# An antibody Fv against the UPF0235 protein DCR14_18880

## The target and its site

The target was DCR14_18880, a UPF0235 family protein from Acidimicrobiales, and the sequence used may represent one domain of it. The site lay across two helices and neighboring loops. All structures and binding effects here were predicted by a model, and none is an experimental finding.

Target sequence: MGSTLGPIVVADGANCRVRVRVQPGARRSEVMGVHGDELRVRIASPPVDGRANDALCAFLASVLGVKSREVEVVGGHVSRSKVLRVGASVERVCASLASWIGPDGRSGR

Starting Fv: VH: QVQLQQSGPGLVKPSGTLSLTCAVSGASPERPYRLSWVRQSPGRGLEWIGGILSSGRTYYSPSLKSRVTMSVDQPKNQFSLHLTSVTAADTAVYYCARKEGVEEYWGQGTLVTVSS VL: DIQLTQSPSSLSVSVGDRVTITCRASQAIELFLAWYQQKPGKAPKLLLYAISSLASGVPSRFSGSGSGTDFTLTISSLQPEDFATYYCQHYFGRWFFGGGTKVEIK

The two are predicted to dock like this:
């Protein structure tokens, strides 16, 4: 499954896993783009691990158009580098995330 | 149901400024989006002009960047396109298009003619 | 910049025909290939994204395939409402569109 988001969004059966780097404590939740093998995300939540993870899952579910229960942290629960399981195909997730990447194909600017 | 309603003058004089508005209704205020402007003409087909993300970040087609500005009035959910120093080559049907995840919505289109 | 070349530029076909439209990209574009339908006086309508995924409400007679630089839209049995112009699009970052393929009644 080769894609520009390939190291970030990886197949997991009919579903996928997404590698994310999280910055909690933001004024608003937003997708910041990609860097390396991670999707960079700011989350409007205090840096308390349970709340930040719940806010992250709810926010990404909104971005992807899936129910909140379809997004869960499966790695890095107390780390800023997390792995999420998403109850949607790689194709749907990549297509949704493509809207958030700037005209140069990379984030950070 | 998300709907995009376009407005703006259909006739612009050469060297003037093309100004269009896209009003979005029925969208959830918290849902992230990308709103793009696209134009269509017989000579160039469909051409992306630029876009604005729900974060407020804007980006423009390199060929139009020096002449284009996009903005949003967030309380009104209204998006604006301004293209300066127009010539007959800017005559086209202009569309706004909104993407929310994989869902996509288009305005009805506005024919803008650049003529004396 | 990505250039998308569609062929043919037009087709004359009959209801019930199998229709195949191709799109060639100037460089590999992986999953970020969409197809649109446009009828006169109307905005483009998304048919397929990610090469082969149907957009909401699009009939299953529309299908997409391809990889790398070569992509195909297929209508398995053309219906009267399918006479339209079809465009491919690359949508990662900037949007690039093909020149279109007009599907007309024979």
């Amino acid at each position: 499954m080769g894609s520009t988001l390939g190291p970030i969004v990886v197949a997991d059966g009919a579903n996928c896993r997404v590698r994310v780097r999280v910055q909690p404590g933001a004024r608003r939740s937003e997708v910041m783009g990609v860097h390396g093998d991670e999707l960079r995300v700011r989350i409007a939540s205090p840096p308390v691990d349970g709340r930040a993870n719940d806010a992250l899952c709810a926010f990404l579910a909104s971005v992807l158009g899936v129910k909140s229960r379809e997004v869960e942290v499966v790695g890095g629960h107390v780390s800023r580098s997390k792995v999420l399981r998403v109850g949607a195909s790689v194709e749907r997730v990549c297509a949704s995330l493509a809207s958030w990447i700037g005209p140069d194909g990379r984030s950070g600017r | 149901q998300v709907q995009l309603q376009q407005s703006g003058p259909g006739l612009v004089k050469p060297s003037g400024t093309l100004s269009l508005t896209c009003a979005v209704s029925g969208a959830s205020p918290e849902r992230p989006y990308r709103l793009s402007w696209v134009r269509q003409s017989p000579g160039r087909g469909l051409e992306w002009i630029g876009g604005i993300l729900s974060s407020g970040r804007t980006y423009y087609s390199p060929s139009l960047k020096s002449r284009v500005t996009m903005s949003v009035d967030q309380p009104k959910n209204q998006f604006s396109l301004h293209l300066t120093s127009v010539t007959a080559a800017d005559t086209a049907v202009y569309y706004c298009a909104r993407k929310e995840g994989v869902e996509e919505y288009w305005g009805q289109g506005t024919l803008v003619t650049v003529s004396s | 910049d990505i250039q998308l070349t569609q062929s043919p530029s037009s087709l004359s076909v009959s209801v019930g025909d199998r229709v195949t439209i191709t799109c060639r990209a100037s460089q590999a574009i992986e999953l970020f290939l969409a197809w649109y339908q446009q009828k006169p006086g109307k905005a483009p309508k998304l048919l397929l994204y990610a090469i082969s995924s149907l957009a909401s409400g699009v009939p299953s007679r529309f299908s997409g395939s391809g990889s790398g630089t070569d992509f195909t839209l297929t209508i398995s049995s053309l219906q009267p409402e399918d006479f339209a112009t079809y465009y491919c699009q690359h949508y990662f970052g900037r949007w690039f569109f093909g020149g279109g393929t007009k599907v007309e009644i024979k």

Numbering is sequential along each chain. Binder residues and mutations are marked HC (heavy chain) or LC (light chain), and unmarked residues belong to the target. Each mutant was made from the baseline, the best design up to that point, and compared with it.

Initially, HC Pro32 rested against Phe59, Ser62, Val63 and Trp100. LC Phe32, LC Tyr91 and LC Phe92 gathered around Ala98, while LC Glu30 hydrogen-bonded to the target's N-terminal backbone.

## CDR residues around the helices

The mutant HC L53I/G101D underperformed the starting design by a wide margin in silico. HC Leu53 had grazed Ser99 and Trp100, and HC Gly101 had lain near Val63, Ser96 and Ser99. The mutant could not be placed reliably. A carboxylate may have fitted poorly where glycine had approached the helices, although the isoleucine could also have contributed.

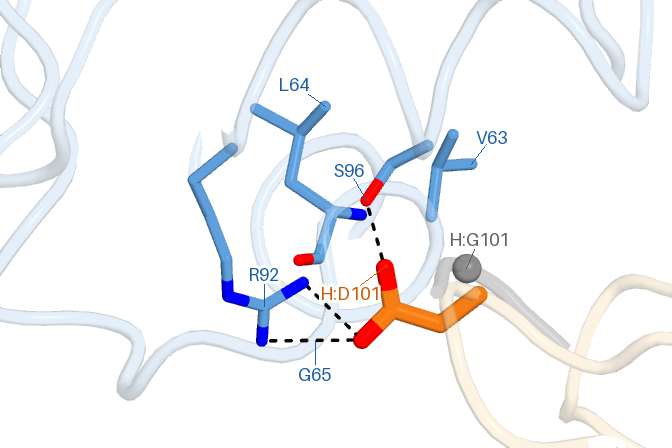
HC G101D near Val63, Leu64 and Ser96, with the old side chain in gray, the new one in orange and target residues in blue. Here and below, any dashes link polar atoms that lie close in one sampled model; the discussion ignores those that don't recur across predictions.

HC R34V with LC A50N was strongly disfavored by the calculation. The original residues had contacted Ser99 and Glu91, respectively, and no dependable complex emerged without them. Valine may have been too short to reach Ser99, or asparagine too bulky beside Glu91.

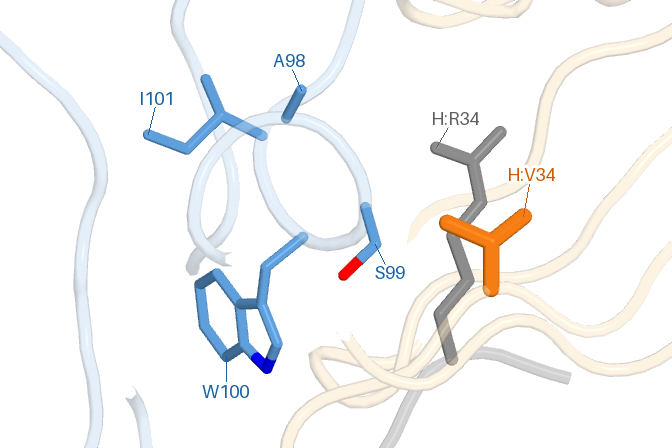
HC R34V beside Ala98, Ser99, Trp100 and Ile101.

LC E30M/Y49H/G93E gave a much poorer predicted binder. Methionine could not reproduce the hydrogen bonds from LC Glu30 to Ser3 and Thr4, histidine replaced a ring lying on Ala95, and glutamate added bulk and charge near Ile101 to Pro103. The binding mode became uncertain, so the responsible mutation could not be identified.

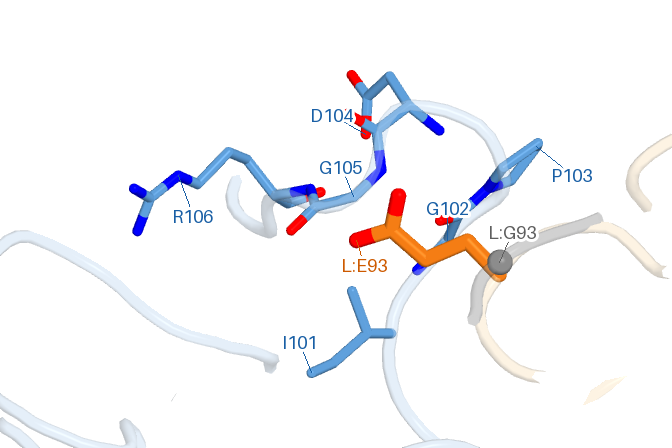
LC G93E, laid onto the earlier design's pose, beside Ile101 through Arg106.

## LC position 49 and CDR-H1

LC Y49P outperformed the starting design in silico and became the baseline. The framework tyrosine had touched Ala95, whereas proline made no persistent contact, so local packing did not explain the gain. Farther away, HC Arg34 gained a hydrogen bond to the Ile101 backbone, HC Ser55 bonded to Ser107 and Arg109, and HC Arg31 lost its bond to Ser62. Removing the ring may have let the Fv settle differently.

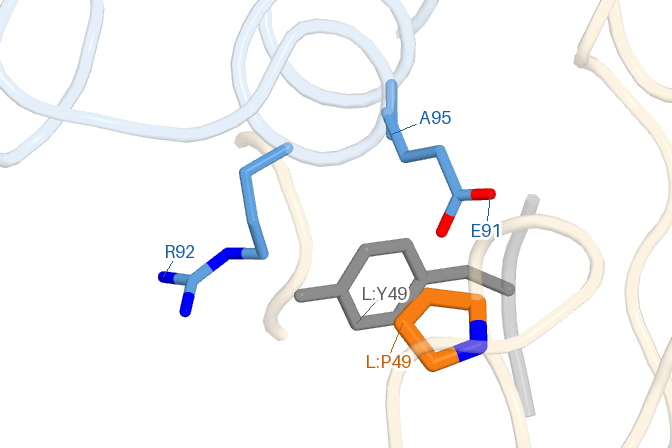
LC Y49P near Glu91, Arg92 and Ala95.

The calculation disfavored HC P32Y/E100L, and the baseline stood. HC Pro32 had contacted Val63 and Trp100, while tyrosine reached Glu30, Phe59 and Trp100 and bonded to the Ser29 backbone. HC position 100 made only marginal contact with either side chain. The new contacts may not have compensated for leaving Val63 and losing the bond between HC Ser55 and Arg109.

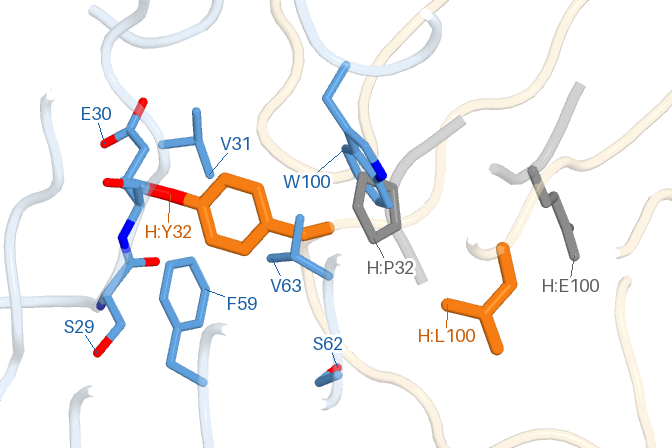
HC P32Y/E100L with Ser29, Glu30, Phe59, Val63 and Trp100.

HC P32A/R34L was a better predicted binder and was carried forward. Alanine kept the Val63 and Trp100 contacts and hydrogen-bonded to Ser62 through its backbone, which, unlike proline's, has an NH to donate. Leucine exchanged the arginine's bonds to the Ser99 and Ile101 backbone for packing against Ser99.

The Fv also shifted. HC Arg31 regained Ser62, HC Ser55 left the C-terminal tail for Glu30, and HC Arg57 escaped a close approach to the like-charged Arg106. Either mutation could have driven this rearrangement.

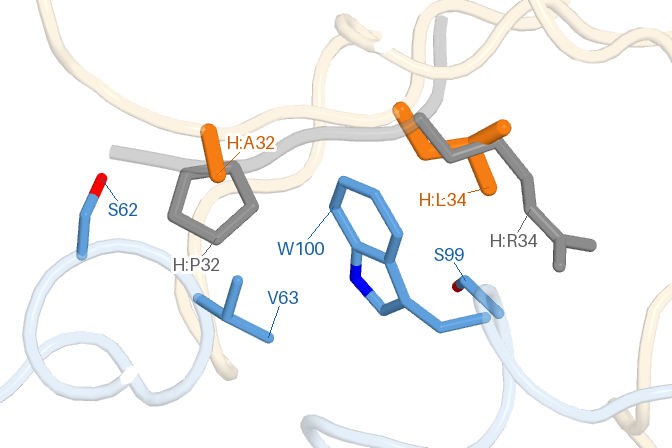
HC P32A/R34L with Ser62, Val63, Ser99 and Trp100, the old binder laid onto the new pose.

HC L34R/S54T with LC E30G fell far below this baseline in silico. The restored arginine bonded to the Ser99 backbone, and the threonine's backbone bonded to Arg28, which serine had only brushed. However, glycine gave up the bond from LC Glu30 to Thr4, and HC Leu53 left Ser99. Those losses may have outweighed the new bonds.

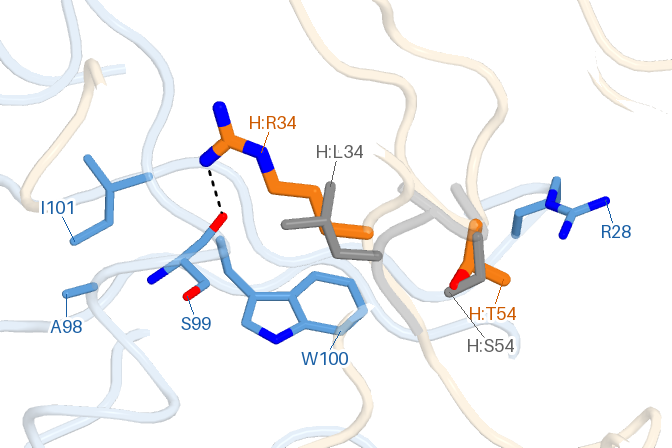
HC L34R/S54T near Arg28, Ser99, Trp100 and Ile101.

## The CDR3 loops and their neighbors

HC G101M with LC S53N/Y91M was heavily disfavored by the calculation. HC Gly101 had sat near Val63 to Gly65 and Ser96, LC Ser53 had bonded to Glu91, and LC Tyr91 had covered Ala95 and Ala98. No trustworthy binding mode remained. Both aspartate and methionine at HC position 101 had now accompanied this result, suggesting limited room, although neither was tested alone.

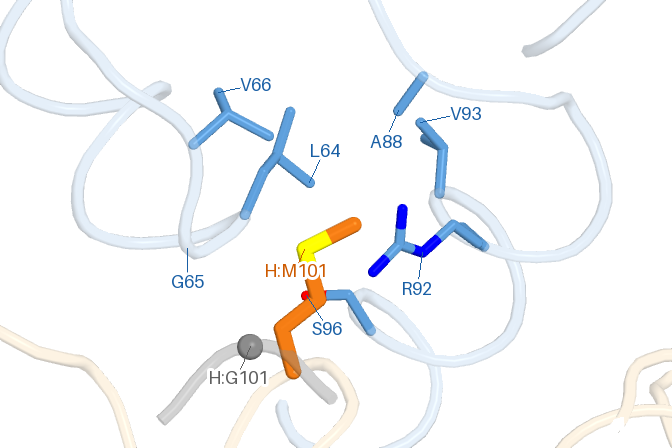
HC G101M among Leu64, Gly65, Arg92 and Ser96.

HC Y33L with LC F92I was a far poorer predicted binder. Leucine engaged Val63 and Trp100 more than the tyrosine had, but HC Arg31 and HC Ala32 lost their bonds to Ser62. Isoleucine kept Ala98 and Ile101 while giving up Gly102 and Pro103. The broader phenylalanine ring probably suited that stretch better, though the CDR-H1 disturbance may have mattered as much.

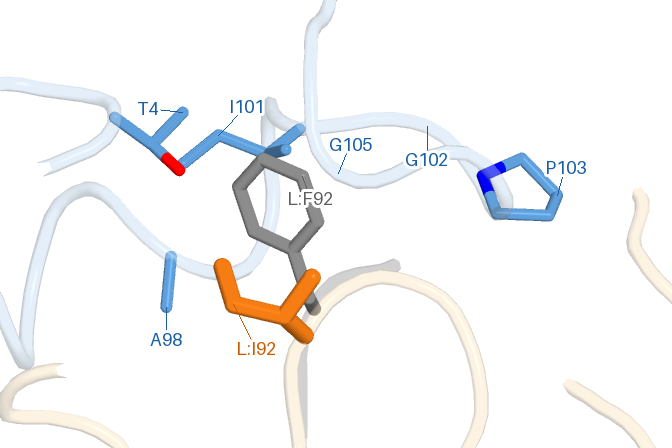
LC F92I beside Ala98, Ile101, Gly102 and Pro103.

## CDR-H2 and the light-chain contacts

HC S55T performed about the same as the baseline in silico and was not kept. Threonine retained a hydroxyl and the hydrogen bond to Glu30, and it added contact with Trp100. The bond to Arg28 disappeared, as did nearby bonds to Arg106 and Gly108, so gains and losses may have canceled.

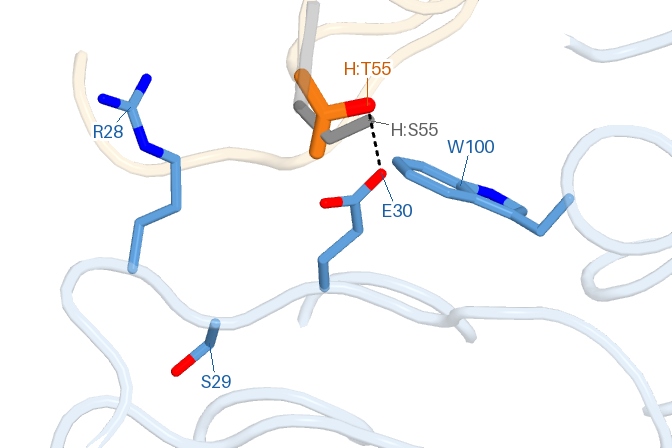
HC S55T near Arg28, Glu30 and Trp100.

LC F32Y underperformed in silico. Phenylalanine had contacted Leu5, Cys94 and Ala98, and tyrosine lost Leu5. Bonds from CDR-H2 to Arg106 and Gly108 also disappeared. As the only change, the added hydroxyl accounted for the predicted cost, plausibly because this nonpolar patch offered it no hydrogen-bond partner.

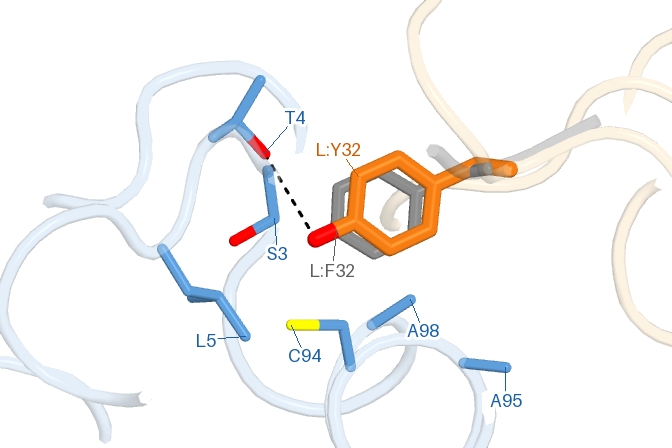
LC F32Y among Leu5, Cys94, Ala95 and Ala98.

The calculation strongly disfavored HC R57D/K99A. HC Arg57 had formed a salt bridge with Glu30, bonded to the Val31 and Trp100 backbone, and lain along Gly105 to Ser107. HC Lys99 had scarcely reached the target. The mutant had no well-defined placement, and reversing the charge facing Glu30 was the likelier cause, though it was not isolated.

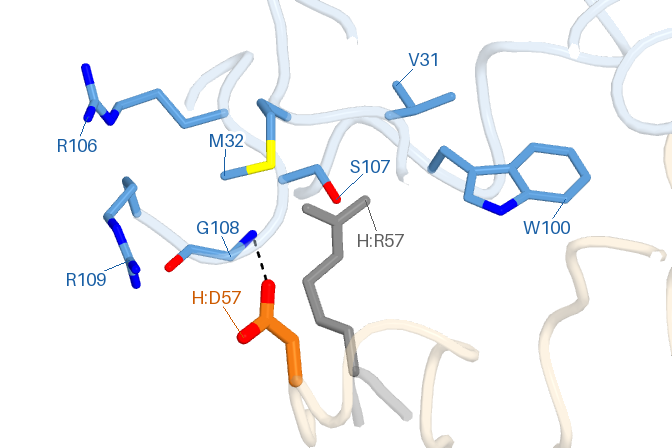
HC R57D near Val31, Trp100 and Arg106 through Arg109.

HC A32L with LC P49Y/R94Y was favored by the calculation and became the baseline. Leucine gave up alanine's bond to Ser62 but extended the packing to Phe59, as suits a flexible hydrocarbon side chain on a largely nonpolar patch. The restored LC Tyr49 contacted Arg92 and Ala95, so the earlier proline was not essential. LC Tyr94 traded a salt bridge with Asp104 for contact with Pro103, a common partner for aromatic rings. CDR-H2 also gained contacts with Gly108 and Arg109. The benefit could not be divided among the mutations.

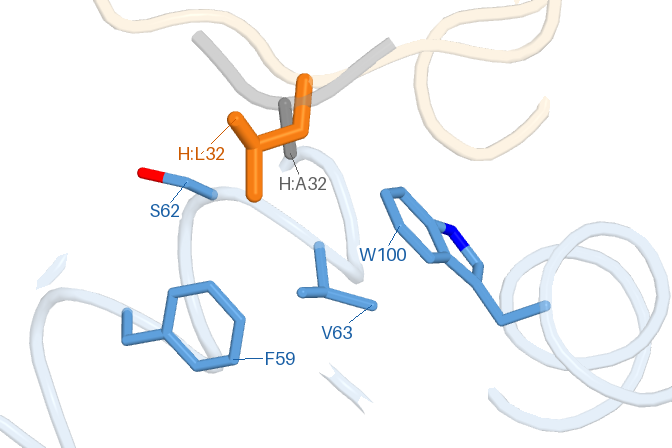
HC A32L against Phe59, Ser62, Val63 and Trp100.

HC L53Y/S55G markedly underperformed the new baseline in silico. Tyrosine kept the leucine's Trp100 contact and added a bond to the Ser99 backbone, while glycine preserved the serine's backbone bond to Arg28. However, HC Arg57 lost its salt bridge with Glu30, and both it and HC Thr58 released Arg109. The larger ring or the added flexibility may have displaced the loop.

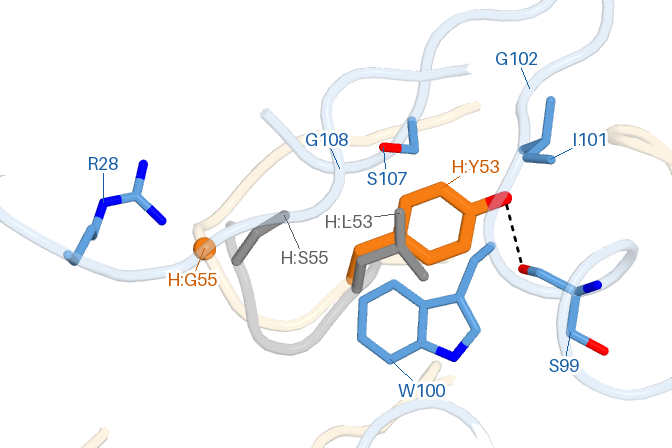
HC L53Y/S55G with Arg28, Ser99, Trp100 and Ile101.

HC R57L/Y59K was a poorer predicted binder. Leucine could not form the salt bridge with Glu30, and lysine did not reproduce the tyrosine's bonds to the backbone of Ser99, Trp100, Ile101 and Gly108. Both new side chains merely rested on Gly108, suggesting that this region rewarded specific polar contacts.

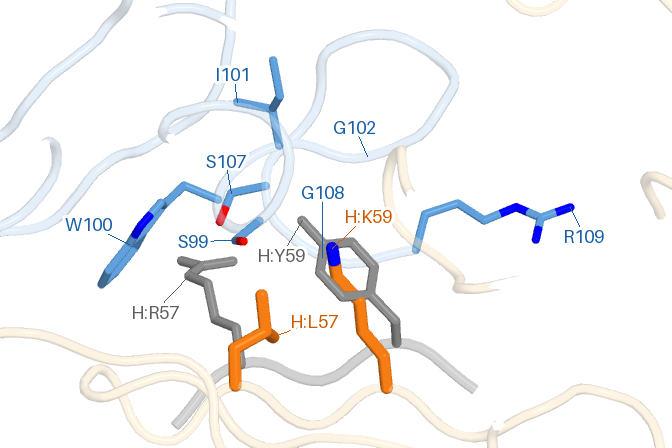
HC R57L/Y59K beside Ser99, Trp100, Gly108 and Arg109.

HC L32A/Y59R with LC L31I was neither favored nor disfavored by the calculation, so the baseline was retained. Alanine lost Phe59 but recovered the Ser62 bond. Arginine replaced the tyrosine's bonds with ones to the Ser99 and Ser107 backbone, which lysine had not managed. Isoleucine contacted Met1 and Glu91 in place of Cys94. These exchanges appeared to balance.

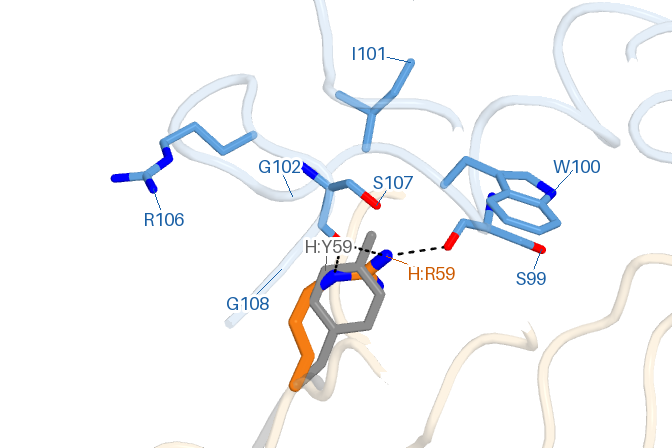
HC Y59R near Ser99, Gly102 and Ser107.

## The interface as a whole

The best design overall came from HC A32L with LC P49Y/R94Y. It differed from the start by HC P32L/R34L and LC R94Y, and was a far better predicted binder with a confidently modelled interface.

Final Fv: VH: QVQLQQSGPGLVKPSGTLSLTCAVSGASPERLYLLSWVRQSPGRGLEWIGGILSSGRTYYSPSLKSRVTMSVDQPKNQFSLHLTSVTAADTAVYYCARKEGVEEYWGQGTLVTVSS VL: DIQLTQSPSSLSVSVGDRVTITCRASQAIELFLAWYQQKPGKAPKLLLYAISSLASGVPSRFSGSGSGTDFTLTISSLQPEDFATYYCQHYFGYWFFGGGTKVEIK

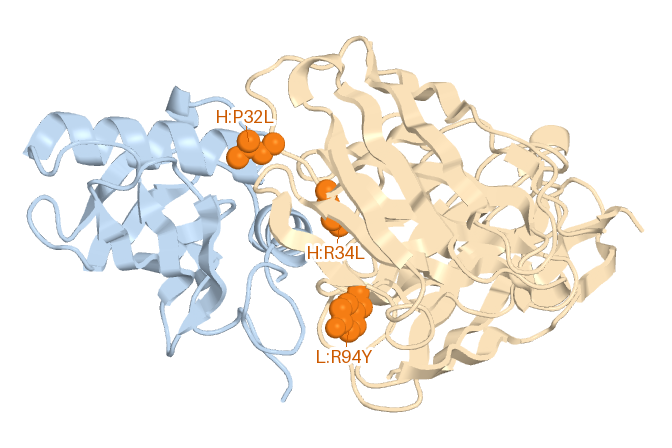
The whole final complex, with the target in pale blue, the binder in pale orange and side chains that differ from the start as orange spheres.

On the helices, the predictions favored aliphatic side chains: leucine or alanine at HC position 32 against Ser62, Val63 and Trp100, HC Leu34 on Ser99, and HC Leu53 on Trp100. They favored light-chain aromatics around Ala98 and the following loop, with LC Phe32 reaching Leu5, LC Tyr91 on Ala95, and LC Phe92 and LC Tyr94 on Pro103.

At the edges, the favored designs kept polar contacts. HC Arg57 paired with Glu30, HC Tyr59 bonded to exposed backbone, and LC Glu30 bonded to Thr4. Arginine at HC position 59 and threonine at HC position 55 appeared tolerable.

The clearest thing to avoid was a hydroxyl on LC Phe32. On weaker evidence from combined mutations, the predictions also argued against adding side chains at HC Gly101 or LC Gly93, placing tyrosine at HC position 32 or 53, shrinking LC Phe92, and removing the charge of HC Arg57 or LC Glu30.